Biochemist: The target is a peptidase inhibitor family I36 protein from Plantactinospora.

Target sequence: MRVRTATTLGAMLVAAVTSTALATSTAYAGPPDGAAGPHCAYNADSAELACAGTPEQAREDVGSRSGYLVAQLWKDADYRGATLRYYRSRACTASLTDREIPVPVVPKGWNDRLSSVRTDLSIPGTRCSVRIYRHGRFTGASFTINHYTPNLGGFGWNDVASSWYIS

Starting binder sequence: MKYQIVQVLKDDDGVTPVVYYDIPEEEVKDLPKEGLFVVKSEKQLIKIVKALNKQLEKDPNFDKAVKIAEELLK

The two are predicted to dock like this:
Amino acid sequence: MRVRTATTLGAMLVAAVTSTALATSTAYAGPPDGAAGPHCAYNADSAELACAGTPEQAREDVGSRSGYLVAQLWKDADYRGATLRYYRSRACTASLTDREIPVPVVPKGWNDRLSSVRTDLSIPGTRCSVRIYRHGRFTGASFTINHYTPNLGGFGWNDVASSWYIS
Amino acid sequence: MKYQIVQVLKDDDGVTPVVYYDIPEEEVKDLPKEGLFVVKSEKQLIKIVKALNKQLEKDPNFDKAVKIAEELLK
Repeated sequence: MRVRTATTLGAMLVAAVTSTALATSTAYAGPPDGAAGPHCAYNADSAELACAGTPEQAREDVGSRSGYLVAQLWKDADYRGATLRYYRSRACTASLTDREIPVPVVPKGWNDRLSSVRTDLSIPGTRCSVRIYRHGRFTGASFTINHYTPNLGGFGWNDVASSWYIS
Repeated sequence: MKYQIVQVLKDDDGVTPVVYYDIPEEEVKDLPKEGLFVVKSEKQLIKIVKALNKQLEKDPNFDKAVKIAEELLK
């Protein structure tokens, strides 16, 4: 897991007709103690995770040059609430077991929180899946979501996933 | 037309239920057919998947899981 590198630069940039004049708040105090905002990004190429007030800032904070949003996970059902976007420079394969993004320990704050999933955000013809597991490091019973589900709790999987991978 | 599908899949990582939620008809024809069940409603999908998850947690057996799905679809 990578530390959040965002300061409030994102908010200033959103206000920023004054853009580059304020952008120099670049000093980092080190890893944040907790989530800095409702939008998290994971860059699979660098293994960096950051959370911010906007999706764009979170993606920028992980240094993303990824070509594909391969999965998006939400804390609430129906694709609502705090969210985690997985980015990768290459699309997934059709295989359900090529672990393009292995997550053997779910990110802090995401245990017991995963409620909806989408992988249909990528290029057509190479869609990803998410396999979730009861225990860490891909052990125990599993459940596989191919493309999307609006409500994991409906399938009895709310509050139980401890690891997952994206394929 | 969109479909609700559950598949009992056996692969190198074990036996797992796979859910295809609101999958377009043009994509259904390309799915592997073994262990695949087209389900009539979301309510039925939920019922079958819960039963599969419960069985596979106890005994990761492909044939038993397929039998459960077949029986619940009657």

Structural biologist: The structures and binding effects are all computed, not measured, and may be mistaken.

Biochemist: The first design changes binder Asp13 to Tyr and Glu57 to Tyr. These acids form salt bridges with target Arg99 and Arg134, respectively. Tell me plainly whether that helps or harms predicted binding.

Structural biologist: It harms it greatly. Both tyrosines touch the target, but both bridges vanish, along with Asp13's hydrogen bond to target Tyr165. Those losses probably matter, so the starting design remains the parent sequence.

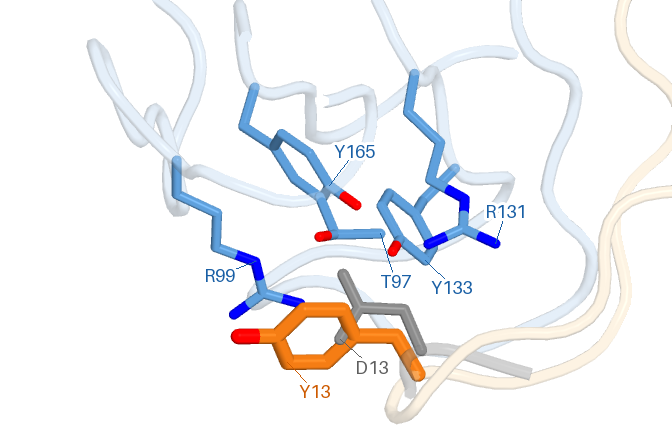
Asp13 to Tyr, with the old side chain gray, the new one orange, and target residues including Arg99 and Tyr165 blue. Dashes in these pictures mark polar contacts in a single prediction; the description keeps to bonds found in a majority of the models.

Biochemist: Binder Leu45 and Lys50 both rest against target Phe155. Is a design with Leu45 to Val and Lys50 to Arg expected to bind worse?

Structural biologist: No, about equally, and the parent sequence stays. Both still reach Phe155. Arg50 adds hydrogen bonds to the target backbone at Gly153 and Gly154, without evident benefit.

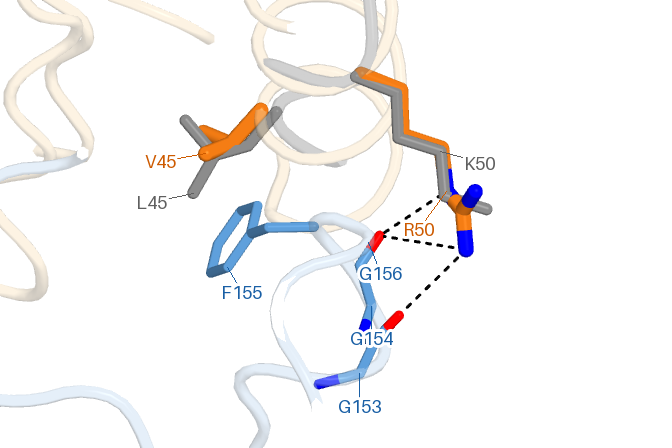
Leu45 to Val and Lys50 to Arg beside target Gly153, Gly154 and Phe155.

Biochemist: Binder Asp13 pairs with target Arg99, while Val49 meets target Phe143 and Phe155. Is modelled binding enhanced by Asp13 to Glu with Val49 to Ile?

Structural biologist: No, diminished. Glu13 keeps the bridge and adds target Arg131 and Tyr133, while Ile49 keeps both rings. The contacts don't explain the loss, though either larger side chain might fit less comfortably.

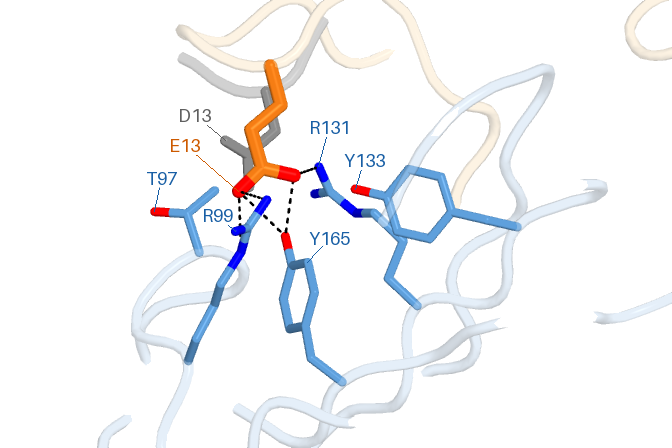
Asp13 to Glu among target Arg99, Arg131, Tyr133 and Tyr165.

Biochemist: Binder Pro17 lies against target Phe143 and shares a backbone hydrogen bond with target Thr144. What is the net effect of Pro17 to Glu, together with changing the salt-bridging Asp13 to Met?

Structural biologist: A large predicted loss, and the binder cannot be placed reliably. Removing the loop's charge or putting an acid beside an aromatic ring could each be responsible.

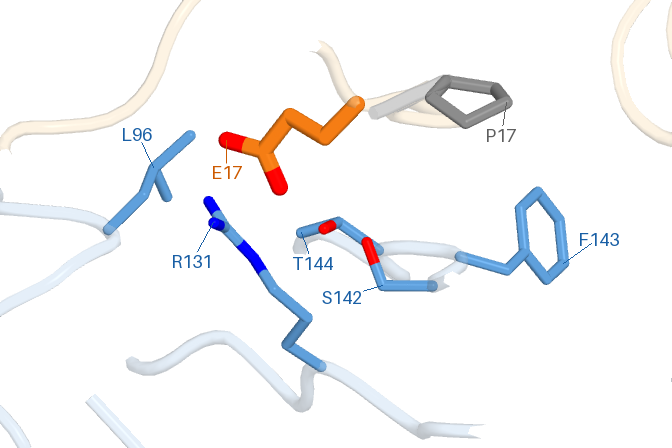
Pro17 to Glu, overlaid on the parent sequence's pose, near target Phe143 and Thr144.

Biochemist: Consider binder Glu27 to Lys and Glu57 to Ile, replacing the salt-bridge partners of target Arg127 and Arg134. Does that raise, lower or preserve predicted binding?

Structural biologist: It raises it, and this becomes the parent sequence. Lys27 has no lasting target contact, while Ile57 leans on Arg134, perhaps using the arginine's hydrocarbon stretch. Either change could supply the gain.

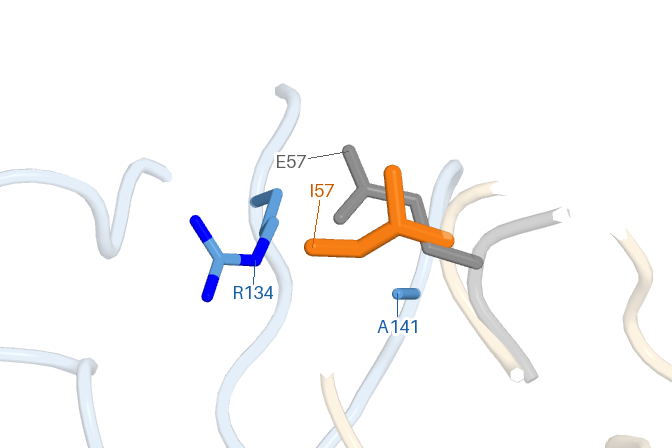
Glu57 to Ile beside target Arg134 and Ala141.

Biochemist: Binder Asp11 touches target Thr97 and pairs with target Arg131, while Leu56 grazes target Ala141. Is computed binding diminished by Asp11 to Glu with Leu56 to Met?

Structural biologist: No, it is about the same, and neither is kept. Met56 stays peripheral, and Glu11 loses Thr97 but retains the bridge, which may be what counts. Binder Asp13 also loses target Thr97 and Tyr165.

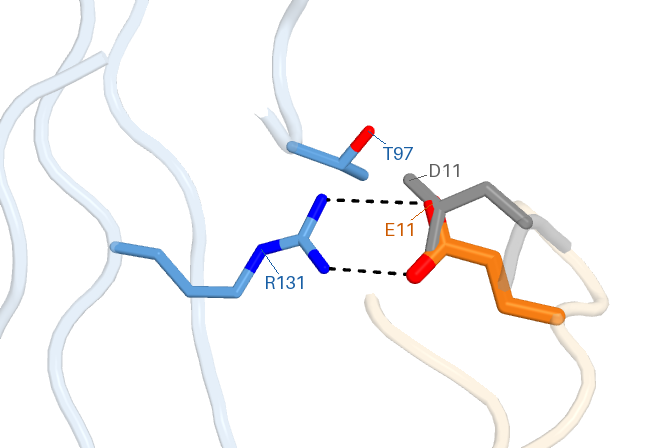
Asp11 to Glu beside target Thr97 and Arg131.

Biochemist: Binder Asp22 hydrogen-bonds to target Tyr148, and Ile57 contacts target Arg134. Are Asp22 to Asn and Ile57 to Val predicted to help or harm?

Structural biologist: Neither, really, so the parent sequence stands. Both contacts survive, suggesting they need neither the charge at 22 nor the extra carbon at 57.

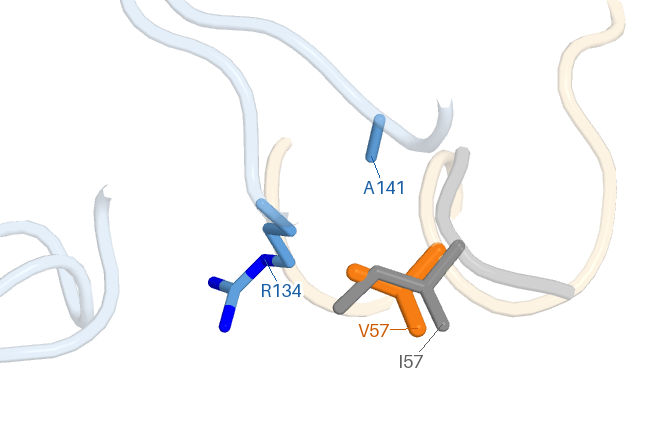
Ile57 to Val near target Arg134 and Ala141.

Biochemist: Binder Tyr21 touches target Tyr148, Pro150 and Phe155, and Val49 sits against target Phe143 and Phe155. Should we expect worse binding from Tyr21 to Gln with Val49 to Thr?

Structural biologist: No, better, and both are carried forward. Gln21 hydrogen-bonds to target Thr149 and, through backbone, Tyr148. Thr49 keeps both rings, and binder Asn53 gains contact with Phe143. The added hydrogen bonds may help, but the two changes aren't separated.

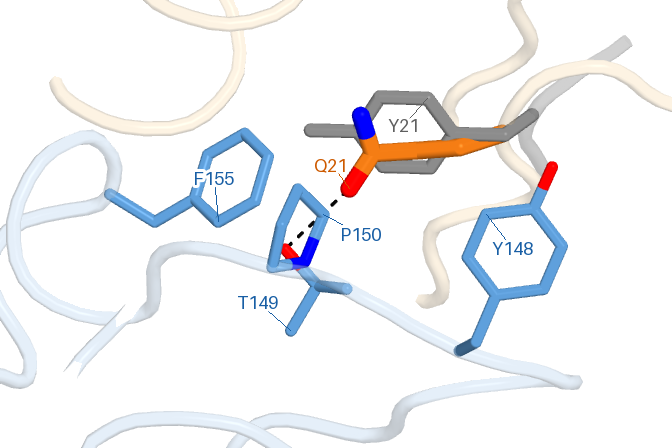
Tyr21 to Gln among target Tyr148, Thr149, Pro150 and Phe155.

Biochemist: Binder loop residues Leu31 and Val39 make no consistent target contact. Is predicted binding enhanced by Leu31 to Ile with Val39 to Ala?

Structural biologist: Yes, enhanced, giving a new parent sequence. Neither replacement engages the target, so the contacts offer no explanation. An effect on the binder's own fold is possible.

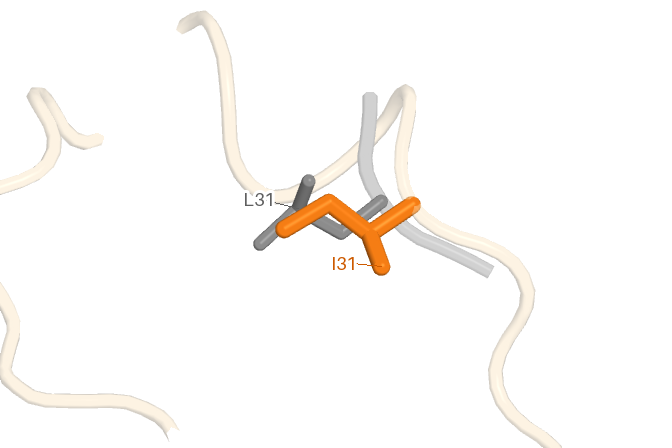
Leu31 to Ile, with no target residue near enough to draw.

Biochemist: Binder Leu45 now only brushes target Phe155, while Thr49 contacts that ring and target Phe143. What is the net effect of Leu45 to Ile with Thr49 to Ile?

Structural biologist: A large loss in modelled binding. Both isoleucines reach Phe155, but binder Asn53 loses Phe143, and binder Thr16 loses its bond to the backbone of target Ser142. Extra bulk at 49 may shift the helix.

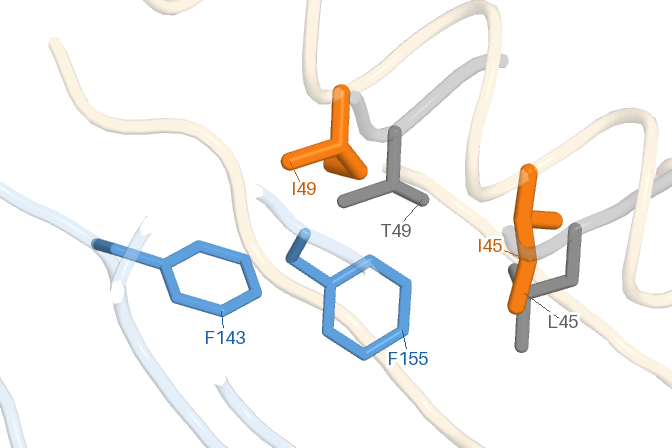
Leu45 to Ile and Thr49 to Ile by target Phe143 and Phe155.

Biochemist: Consider binder Leu9 to Asp and Asp13 to Tyr. Leu9 skims target Leu96 and Arg131, and Asp13 engages target Thr97, Arg99 and Tyr165. Does predicted binding rise, fall or hold?

Structural biologist: It falls sharply. Asp9 bridges to Arg131, but Tyr13 retains only Thr97. The new bridge apparently cannot replace what Asp13 provides.

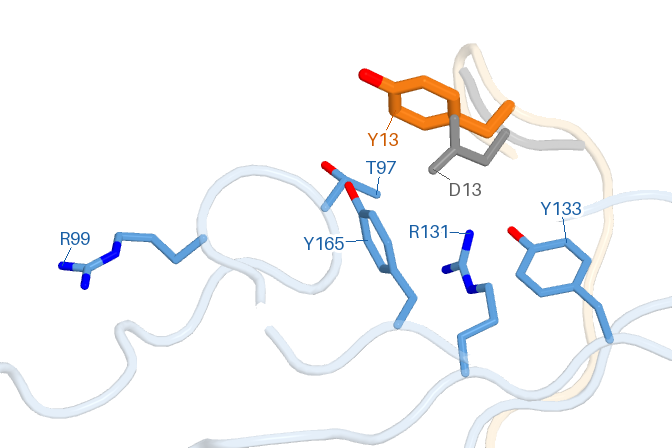
Asp13 to Tyr near target Thr97, Arg99 and Arg131.

Biochemist: Binder Val18 touches target Leu96 and Thr144, and Thr49 meets the target's two phenylalanines. Is computed binding diminished by Val18 to Phe with Thr49 to Ile?

Structural biologist: Yes, greatly. Ile49 keeps both rings and Phe18 reaches further, to target Ile145 and Asn146, but binder Val19 loses its backbone bond with Asn146. The added bulk probably disturbs the strand pairing.

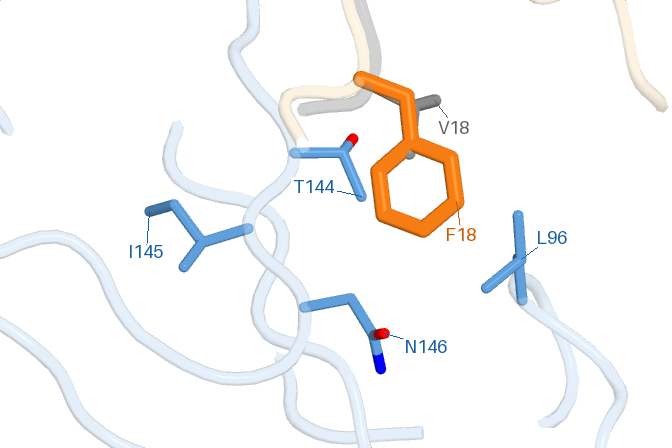
Val18 to Phe among target Leu96, Thr144, Ile145 and Asn146.

Biochemist: Binder Asp13 pairs with target Arg99, and Lys50 lies along target Phe155. Plainly, do Asp13 to Thr and Lys50 to Arg help or harm?

Structural biologist: They harm predicted binding. Thr13 trades the bridge for a hydrogen bond to target Arg131, while Arg50 again bonds to target backbone. Since Arg50 seems tolerated in an earlier design, Thr13 is the likelier cause.

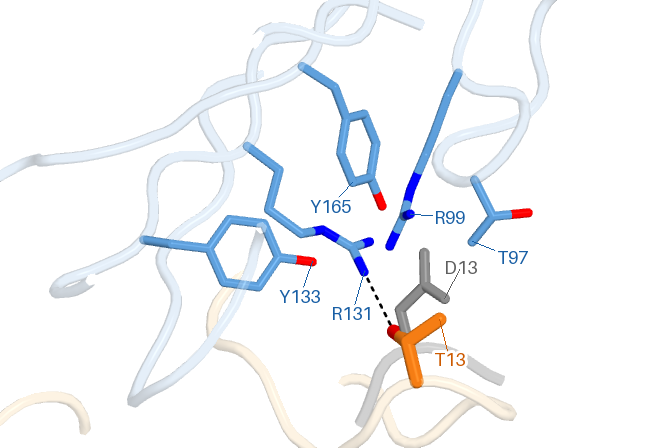
Asp13 to Thr near target Arg99, Arg131 and Tyr165.

Biochemist: Binder Gln21 hydrogen-bonds to target Thr149, and Leu45 just reaches target Phe155. Is Gln21 to Lys with Leu45 to Ala expected to bind worse?

Structural biologist: Yes, far worse, with no trustworthy bound arrangement. Lysine may not replace the amide's bonding, or alanine may leave the binder's helix poorly supported.

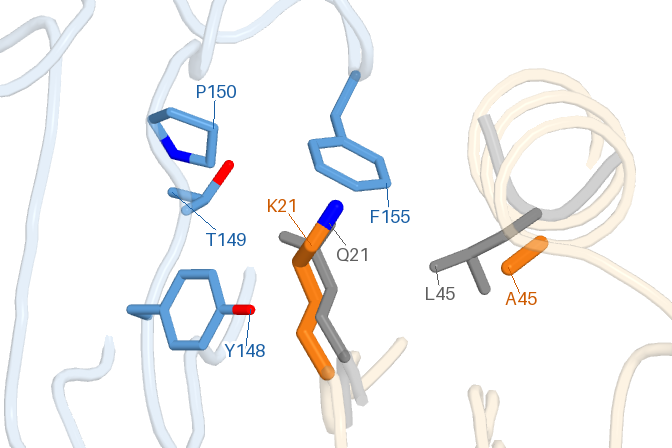
Gln21 to Lys and Leu45 to Ala with target Tyr148, Thr149 and Phe155.

Biochemist: Binder Asp11 bridges to target Arg131, and Lys50 contacts target Phe155. Is modelled binding enhanced by Asp11 to Asn with Lys50 to Met?

Structural biologist: No, greatly diminished. Asn11 offers Arg131 only a hydrogen bond, and Met50 touches target Phe155 and Gly156. Given the tolerance for Glu11, losing that negative charge plausibly contributes.

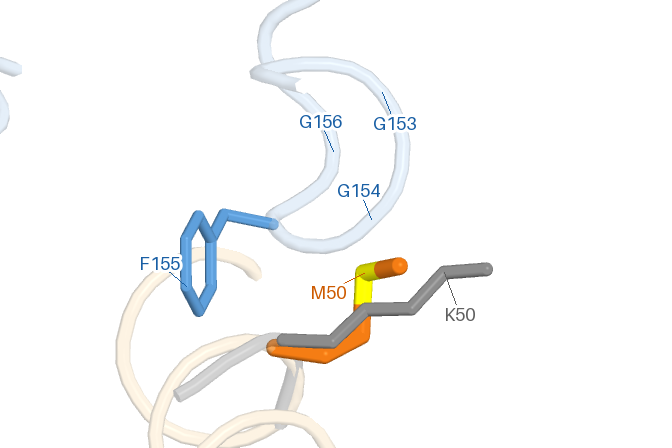
Lys50 to Met beside target Phe155 and Gly156.

Biochemist: Binder Tyr20 rests on target Asn146, and Lys50 on target Phe155. What is the net effect of Tyr20 to Phe with Lys50 to Met?

Structural biologist: A net loss in predicted binding. Phe20 keeps Asn146 and Met50 again adds target Gly156, while binder Ile57 loses target Arg134. Methionine may carry its own cost, though it never appears alone.

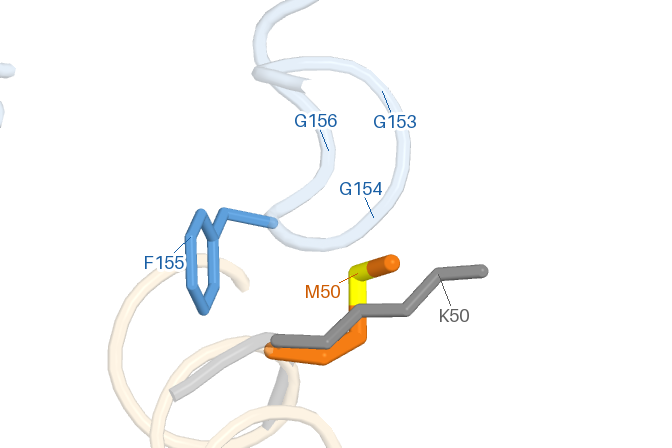
Lys50 to Met along target Gly153 through Gly156.

Biochemist: Consider binder Asp13 to Pro and Gln21 back to Tyr, replacing the partners of target Arg99 and Thr149. Does that raise, lower or preserve computed binding?

Structural biologist: It lowers it substantially. Pro13 has no stable target contact, and Tyr21 exchanges Thr149 for target Pro150 and Phe155. Lost polar interactions at both sites could explain it.

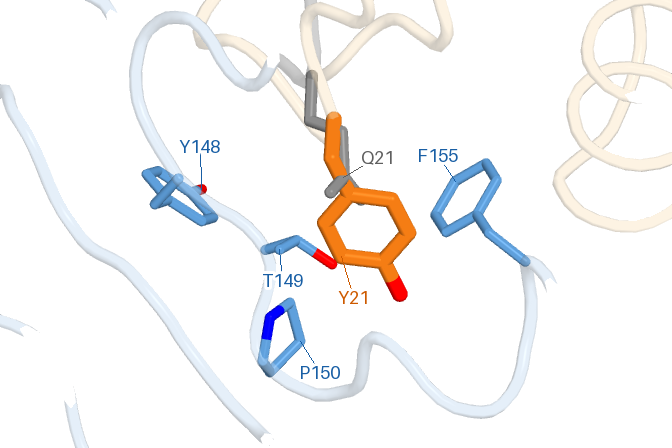
Gln21 to Tyr near target Tyr148, Thr149, Pro150 and Phe155.

Biochemist: With binder Asp11 paired to target Arg131 and Lys50 against target Phe155, is predicted binding diminished by Asp11 to Asn with Lys50 to Glu?

Structural biologist: Yes, by a lot. Glu50 still meets Phe155, but Asn11 hardly reaches Arg131, which now pairs with binder Asp13. Neutralizing position 11 is again suspect, though reversing the charge at 50 may contribute.

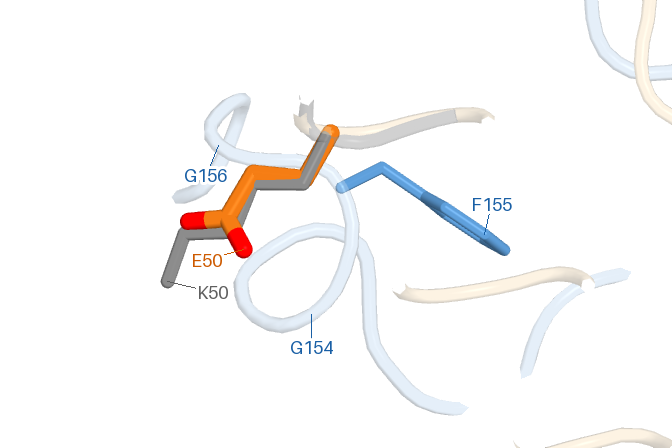
Lys50 to Glu beside target Gly154, Phe155 and Gly156.

Biochemist: Which design comes out best overall?

Structural biologist: The one carrying Tyr21 to Gln, Glu27 to Lys, Leu31 to Ile, Val39 to Ala, Val49 to Thr and Glu57 to Ile. It is predicted to bind far better than the start, with a confidently modelled interface.

Its sequence: MKYQIVQVLKDDDGVTPVVYQDIPEEKVKDIPKEGLFVAKSEKQLIKITKALNKQLIKDPNFDKAVKIAEELLK

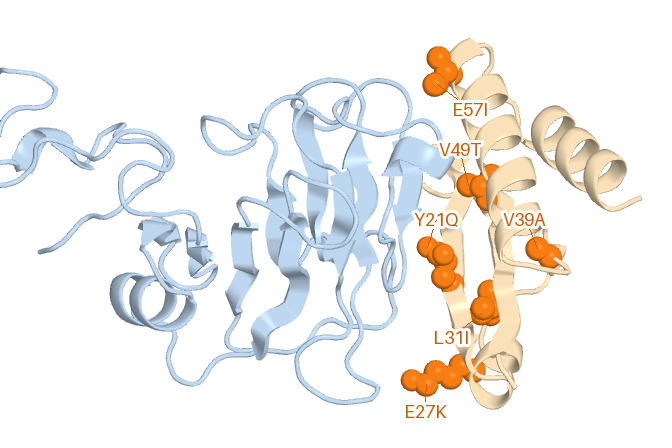
The final complex, with the target pale blue, the binder pale orange, and side chains differing from the start as orange spheres.

Biochemist: So what does this target want from a binder?

Structural biologist: The predictions favor a binder strand whose Pro17 and Val19 pair with the backbone of target Thr144 and Asn146, with a compact Val18 between them and hydrogen-bonding Thr16 and Gln21 on either side. They also favor an acidic binder loop: Asp or Glu at 11 for target Arg131, and Asp specifically at 13 for target Arg99.

On the binder helix, they favor a small Thr49 against target Phe143 and Phe155, Ile46 and Lys or Arg at 50 around Phe155, Asn53 bonding to target Trp157, and Ile or Val at 57 against target Arg134.

The changes come in pairs, so individual blame is uncertain, but the predictions argue against neutralizing binder position 11, replacing Asp13, enlarging 18 or 49, and putting Met or Glu at 50. Extra contacts do not seem to compensate for disturbing the strand pairing or the acidic loop.